# Antibody Fv variants against a Pseudomonadota monooxygenase

Target, a monooxygenase from Pseudomonadota: MHIVQINYRRPDMPKAEWEARYTDERARQFLDVPGLLWKIWLDGEEERLAGGIYLFADRASAEAYAGGPIVARMQANPDFAEVSVRVFAVRRRMSEITRAPIDFDRLAAE

Starting Fv, numbered sequentially along each chain: VH: QVQLVQSGAEVKKPGSSVKVSCKASGGTFKIYSFSWVRQAPGQGLEYLGWIYNVNLFTKYNEKFKGRVTITADKSTSTAYMELSSLRSEDTAVYYCARGNNWNFVYDGGEIYWGQGTMVTVSS VL: DVVMTQSPLSLPVTLGQPASISCRSSQSLVDFFGYTNLYWFQQRPGQSPRRLIYKVSDRDSGVPDRFSGSGSGTDFTLKISRVEAEDVGVYYCMQGLLSPHTFGQGTKLEIK

Structure prediction before any mutation:
Amino acid sequence: MHIVQINYRRPDMPKAEWEARYTDERARQFLDVPGLLWKIWLDGEEERLAGGIYLFADRASAEAYAGGPIVARMQANPDFAEVSVRVFAVRRRMSEITRAPIDFDRLAAE
Amino acid sequence: QVQLVQSGAEVKKPGSSVKVSCKASGGTFKIYSFSWVRQAPGQGLEYLGWIYNVNLFTKYNEKFKGRVTITADKSTSTAYMELSSLRSEDTAVYYCARGNNWNFVYDGGEIYWGQGTMVTVSS
Amino acid sequence: DVVMTQSPLSLPVTLGQPASISCRSSQSLVDFFGYTNLYWFQQRPGQSPRRLIYKVSDRDSGVPDRFSGSGSGTDFTLKISRVEAEDVGVYYCMQGLLSPHTFGQGTKLEIK
């Protein structure tokens, strides 16, 4: 299992105007991302920092997303400044000890 | 230049299954999907689902609830769509399509279509 | 499912005249990144479908500039500035925002 960590700086605009982007319908589009098990949506609150933590079933899916069309759209839109994209392998044992919300056995059955 | 060639027409009885193949040749894409779309006679287009070449992940139209199975064989560059528990309403031309993306309708790029496979379900 | 509604369903047109096809979605097609996931397909008689337009208004390679797409939110239009004989066929709008991707009913364009 692999994590994609994405952070970016949102534009200097009224926060309420920016928050209008966050709709249920737009979140649902991520349910079609191949290999994505879940996404945690991040709010930097008073800081203009936002992003997401994405859990993928495997390295190939994580890397395909990181270099894929959704990230490309984000990088091409000036409303998403200073985009940072990082891919990490998940340490199973340490993550289990700290009760990470990850079903490591889900992929063992595949 | 990618070419998609589908298996030939089939006539099936209600309650049986059909498996349609779609063989890709050519192309340089490392990341792609096969999508399946059907068209009943005189009707519009209906999306069935897709398979992603990177990890063989599939996504299905829930309308077909466990009746559709999409698979792929990377060694032969062939995708398959199997529809079980066939009904007369399943009579249609079945198309495969391939884009350079996990969602073939995303921005730009070439989309390649198979020639279609007629599946007739009759008693 | 997102419902896509086309009008008209039948469109007889005189050669050389303009044609216009409307498509309405049951909800907004704008994604988190500001992109509108609306597409137009053409299916000529006896042929496989082909995409004409992606992202509301962007023509695919090899699509003549007499085809244009427009619209926003939930209301979209495909226009053909001067209909040619090769334009005969069925035209479908499609949304690609949410699974399953859904098509409009189709608009059959005929030469009268």

All binding outcomes here are computed from predicted structures, and nothing is measured.

1. VL Phe32 to Tyr is predicted to destabilize the complex severely relative to the starting design, which remains the reference. This CDR-L1 phenylalanine lies against target Arg21, Tyr22, Arg26, Trp41 and Phe80, and forms a backbone hydrogen bond with Arg21. The candidate cannot be placed reliably on the target, so its contacts are unknown. An added hydroxyl may be costly in such aromatic surroundings.

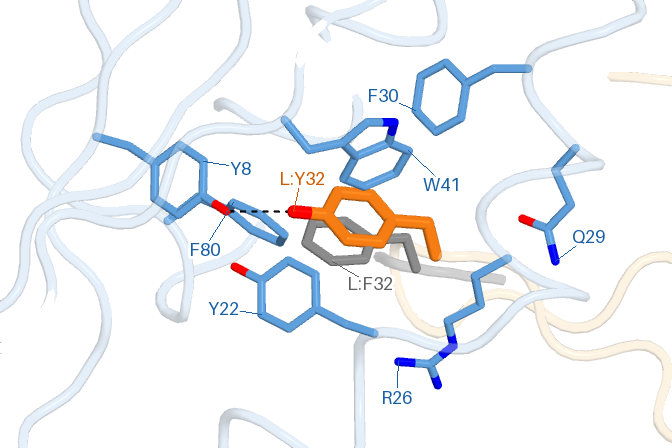
VL Phe32 to Tyr, with the old side chain in gray, the new one in orange and target residues including Tyr22, Trp41 and Phe80 in blue. Dashes in these pictures mark polar contacts in a single prediction; the text follows the consensus of the predictions, so the two can differ.

2. VL Phe32 to Ser comes out far behind in the prediction. Again, no dependable binding arrangement emerges. Serine is small and polar, and presumably leaves empty the space that the phenyl ring fills among the target's aromatic side chains.

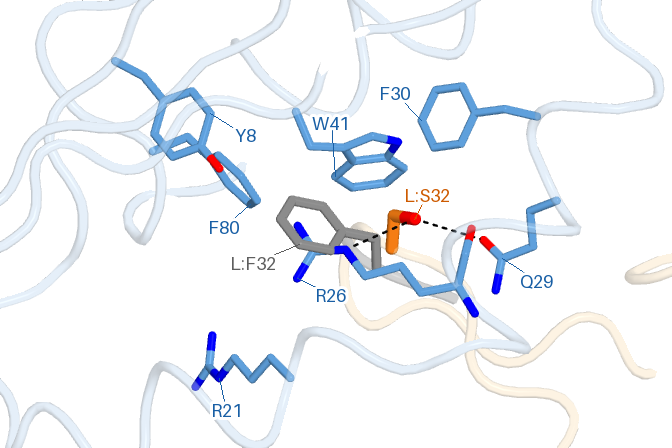
VL Phe32 to Ser, shown with target Arg21, Arg26, Trp41 and Phe80.

3. With VH Trp102 to Lys, predicted affinity is much lower. In the reference, this CDR-H3 tryptophan covers target Asp32, Val33, Pro34 and Ile70, while the candidate's position on the target is uncertain. A flexible, charged side chain is probably a poor substitute for a broad ring on this mostly nonpolar patch, even with an aspartate nearby.

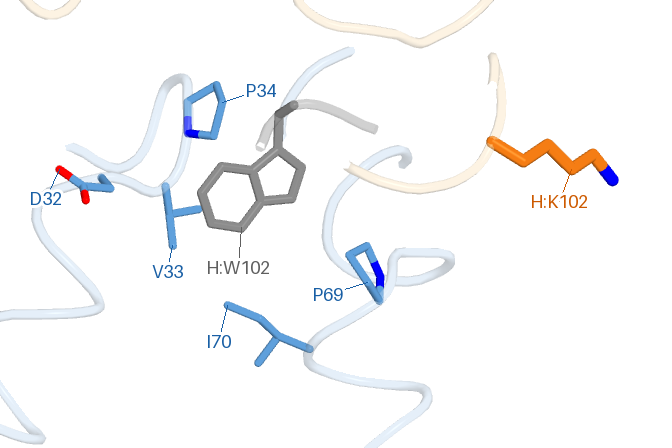
VH Trp102 to Lys, overlaid on the reference pose beside target Asp32, Val33, Pro34 and Ile70.

4. VL Gly34 to Asp is predicted to stabilize the complex, and this candidate becomes the reference. The CDR-L1 glycine only grazes target Arg21, whereas aspartate forms a salt bridge with it and a hydrogen bond with target Asn77. Elsewhere, VL Ser99 gains a hydrogen bond to target Asp32, VH Trp102 loses its packing against that residue, and VH Lys59 loses its bond to the backbone of target Leu31. The new polar pairings appear to outweigh these losses and the nearby negative charge of target Asp79.

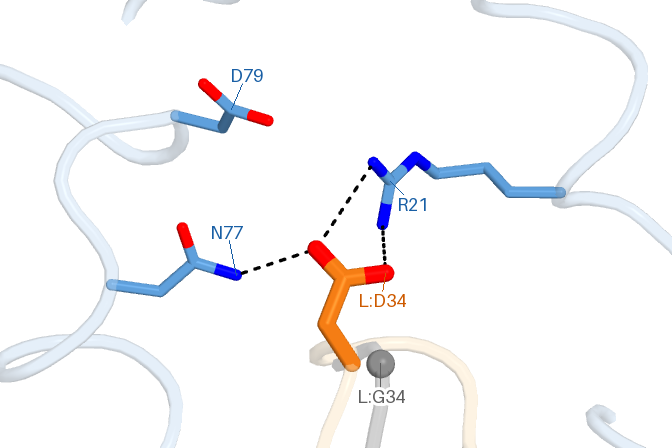
VL Gly34 to Asp, shown with target Arg21, Asn77 and Asp79.

5. VL Phe32 to Tyr, now alongside VL Asp34, is expected to reduce affinity. Tyrosine hydrogen-bonds to target Tyr8 and Tyr22 and keeps most of the ring's packing, exchanging target Arg26 for Phe30. VL Tyr35 also gains a bond to the backbone of target Arg73. The contacts alone do not explain the decline, but the new bonds may not repay the cost of stripping water from the hydroxyl.

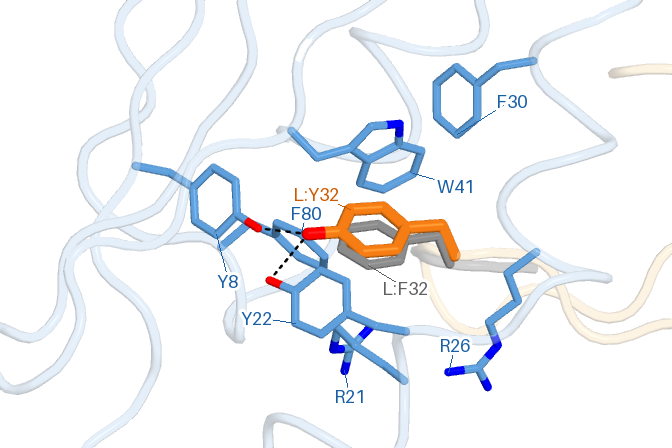
VL Phe32 to Tyr among target Tyr8, Tyr22, Arg26, Phe30 and Trp41.

6. VL Asp31 to Asn is predicted to be highly damaging. The CDR-L1 aspartate forms a salt bridge with target Arg73, while asparagine merely brushes target Arg26 and Gln29. Its neighbours loosen too: VL Phe33 loses contact with target Arg73, and VL Val30 and VL Asp34 lose their hydrogen bonds to target Arg26 and Asn77, respectively. Because the mutation removes a charge with little change in size, that charge probably helps hold the loop in place.

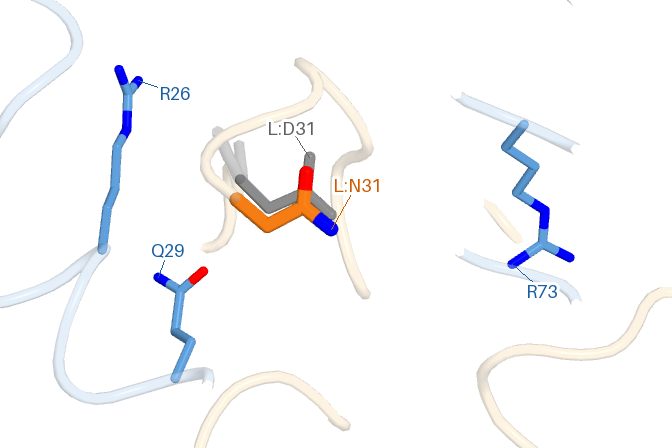
VL Asp31 to Asn, shown with target Arg26, Gln29 and Arg73.

7. For VL Asp34 to Tyr, predicted affinity is lower than for the reference. The ring rests against target Arg21 and Phe80, but the salt bridge to Arg21 and the hydrogen bond to target Asn77 are gone. Aromatic packing seems to be worth less here than those polar interactions.

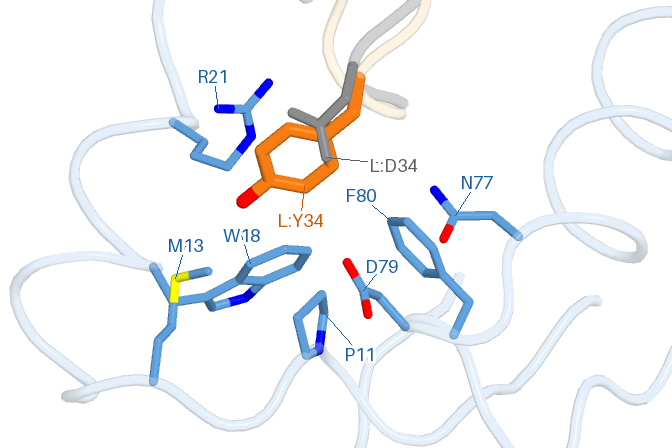
VL Asp34 to Tyr near target Arg21, Asn77, Asp79 and Phe80.

8. VH Trp50 to Leu comes out behind in the prediction. The CDR-H2 tryptophan lies against target Pro34, whereas leucine makes no consistent contact with the target. VH Phe57 also shifts from target Pro34 to Gly35, and VL Ser99 loses its hydrogen bond to target Asp32. Proline stacks well against aromatic faces, and leucine probably lacks the reach and flat surface to take over.

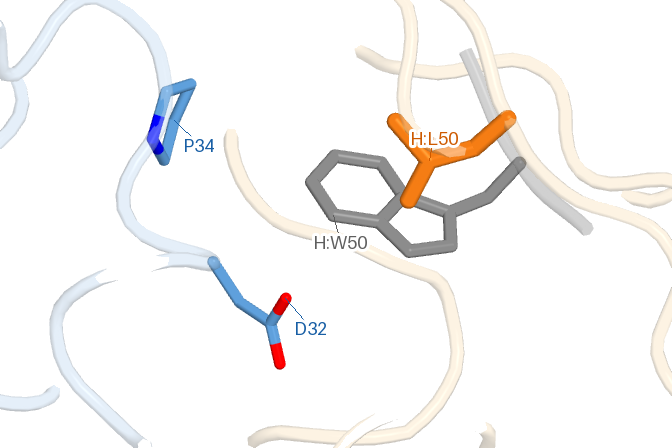
VH Trp50 to Leu, shown with target Asp32 and Pro34.

9. VL Asp34 to Met is predicted to destabilize the complex. Methionine trades the polar links to target Arg21 and Asn77 for packing against target Pro11 and Phe80. Nearby, VL Phe32 exchanges target Phe80 for Trp18, and VL Phe33 loses its contacts with target Arg73 and Asn77. As with tyrosine, extra nonpolar surface apparently cannot replace the carboxylate.

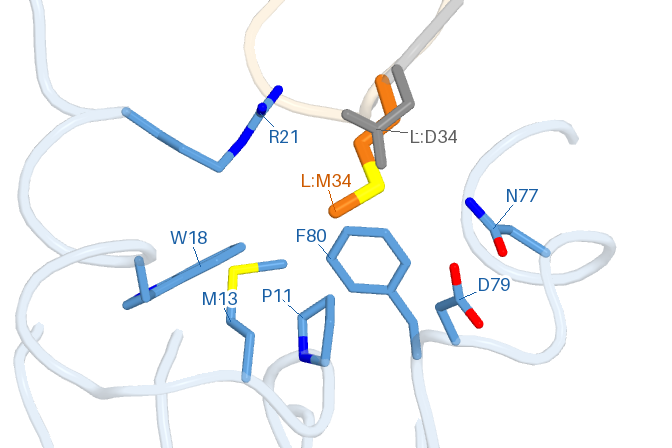
VL Asp34 to Met near target Pro11, Arg21, Asn77 and Phe80.

10. VH Val54 to Gln is expected to reduce affinity. Either side chain at this CDR-H2 position touches target Ala60, so the contacts offer no clear explanation. A compact, nonpolar residue may suit the alanine's methyl group better than a flexible amide does.

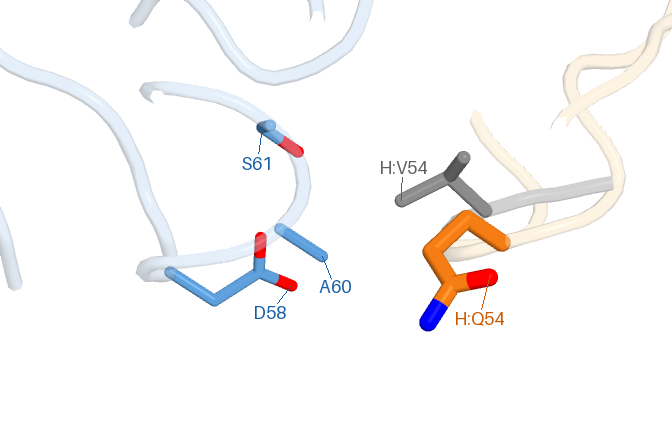
VH Val54 to Gln beside target Asp58, Ala60 and Ser61.

11. VL Asp31 to Ser is predicted to be damaging. Serine gives up the salt bridge to target Arg73 and makes only glancing contact with target Arg26 and Gln29. VL Lys55 now meets that same Arg73 in place of VL Phe33, while VL Phe32 and VL Leu98 gain contacts with target Gln29. As with asparagine, the missing charge is the likely cause.

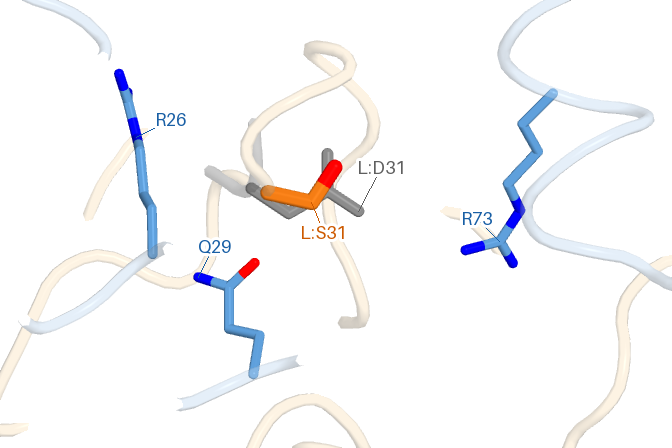
VL Asp31 to Ser, shown with target Arg26, Gln29 and Arg73.

12. VH Ile31 to Tyr comes out ahead in the prediction and joins VL Asp34 in the reference. Both the old and new CDR-H1 side chains sit against target Ala64, and the contact changes lie in CDR-H2. VH Asn55 moves its hydrogen bond from target Ser61 to Asp58, VH Val54 picks up target Ser61, and VH Phe57 reaches target Gly35. The larger ring may therefore help indirectly, by adjusting how the neighbouring loop settles.

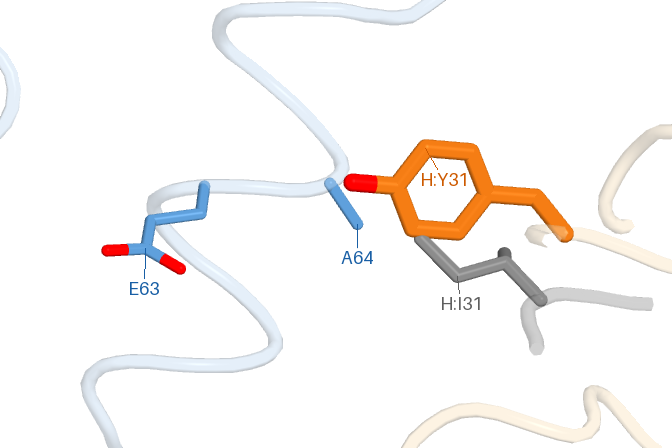
VH Ile31 to Tyr beside target Glu63 and Ala64.

13. VL Leu97 to Phe is expected to enhance affinity, and the mutation is carried into the reference. The CDR-L3 leucine touches only target Gln29, whereas phenylalanine spreads across Glu25, Arg26 and Gln29 of the same target helix. VL Leu98 also gains target Glu25, although VH Val54 loses contact with target Ala64. The ring probably benefits from covering the hydrocarbon portions of these long polar side chains.

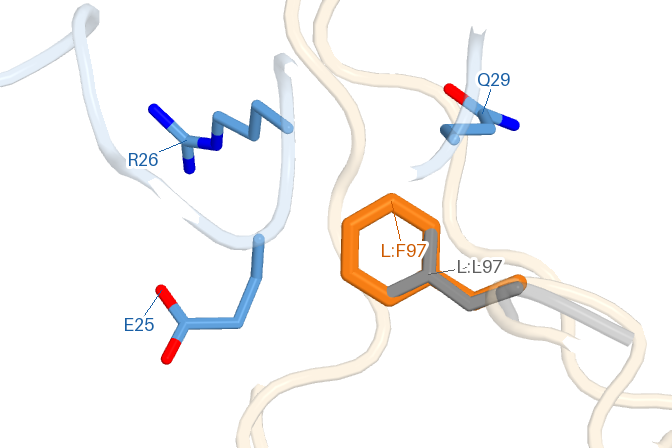
VL Leu97 to Phe, shown with target Glu25, Arg26 and Gln29.

14. With VL Asp31 to Gln, predicted affinity is far lower, and the reference stands. Glutamine leans on target Gln29 instead of pairing with target Arg73. The adjacent rings rearrange: VL Phe32 leaves target Arg26 and Phe80 for Trp18, and VL Phe33 leaves target Phe30 for Tyr8. This again suggests that the salt bridge helps position CDR-L1.

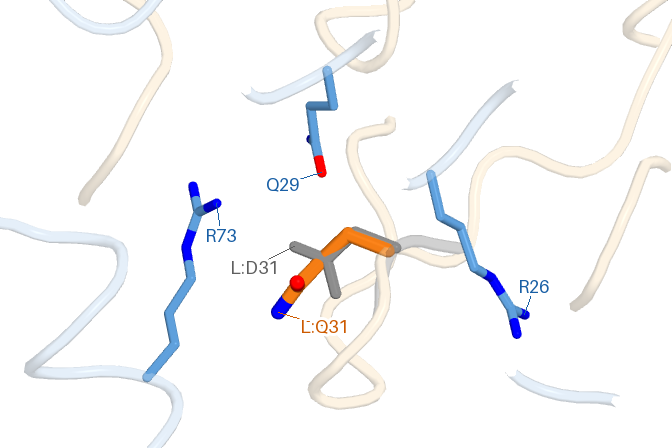
VL Asp31 to Gln, shown with target Arg26, Gln29 and Arg73.

The best design overall combines VL Gly34 to Asp, VH Ile31 to Tyr and VL Leu97 to Phe. It comes out far ahead of the start in the prediction, with a confidently modelled interface.

Its sequence is: VH: QVQLVQSGAEVKKPGSSVKVSCKASGGTFKYYSFSWVRQAPGQGLEYLGWIYNVNLFTKYNEKFKGRVTITADKSTSTAYMELSSLRSEDTAVYYCARGNNWNFVYDGGEIYWGQGTMVTVSS VL: DVVMTQSPLSLPVTLGQPASISCRSSQSLVDFFDYTNLYWFQQRPGQSPRRLIYKVSDRDSGVPDRFSGSGSGTDFTLKISRVEAEDVGVYYCMQGFLSPHTFGQGTKLEIK

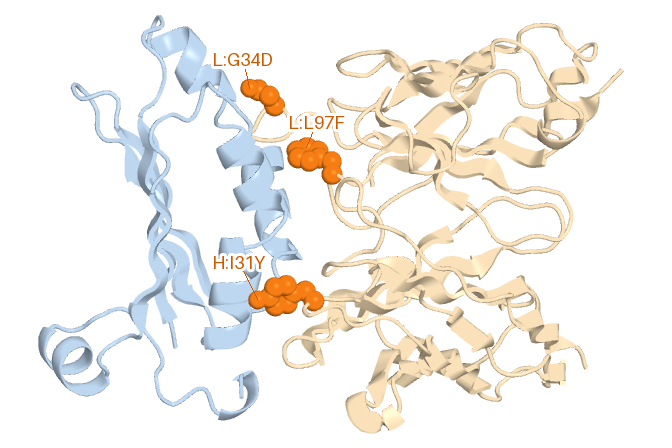
The whole final complex, with the target in pale blue, the binder in pale orange and side chains that differ from the start as orange spheres.

Against this target, the predictions favor a CDR-L1 with aromatic residues flanked by acidic ones. VL Asp31 and VL Asp34 pair with target Arg73 and Arg21, respectively, while VL Phe32 sits among target Tyr22, Trp41 and Phe80. VL Phe33 also packs extensively, though no candidate tests it. The predictions likewise favor broad rings at VH Trp50 and VH Trp102 around target Pro34, tyrosine at VH position 31, phenylalanine at VL position 97 and compact valine at VH position 54. They argue against neutral replacements for either CDR-L1 aspartate, hydroxyl-bearing residues at VL position 32, glutamine at VH position 54, and exchanging the tryptophans for a smaller aliphatic or charged side chain.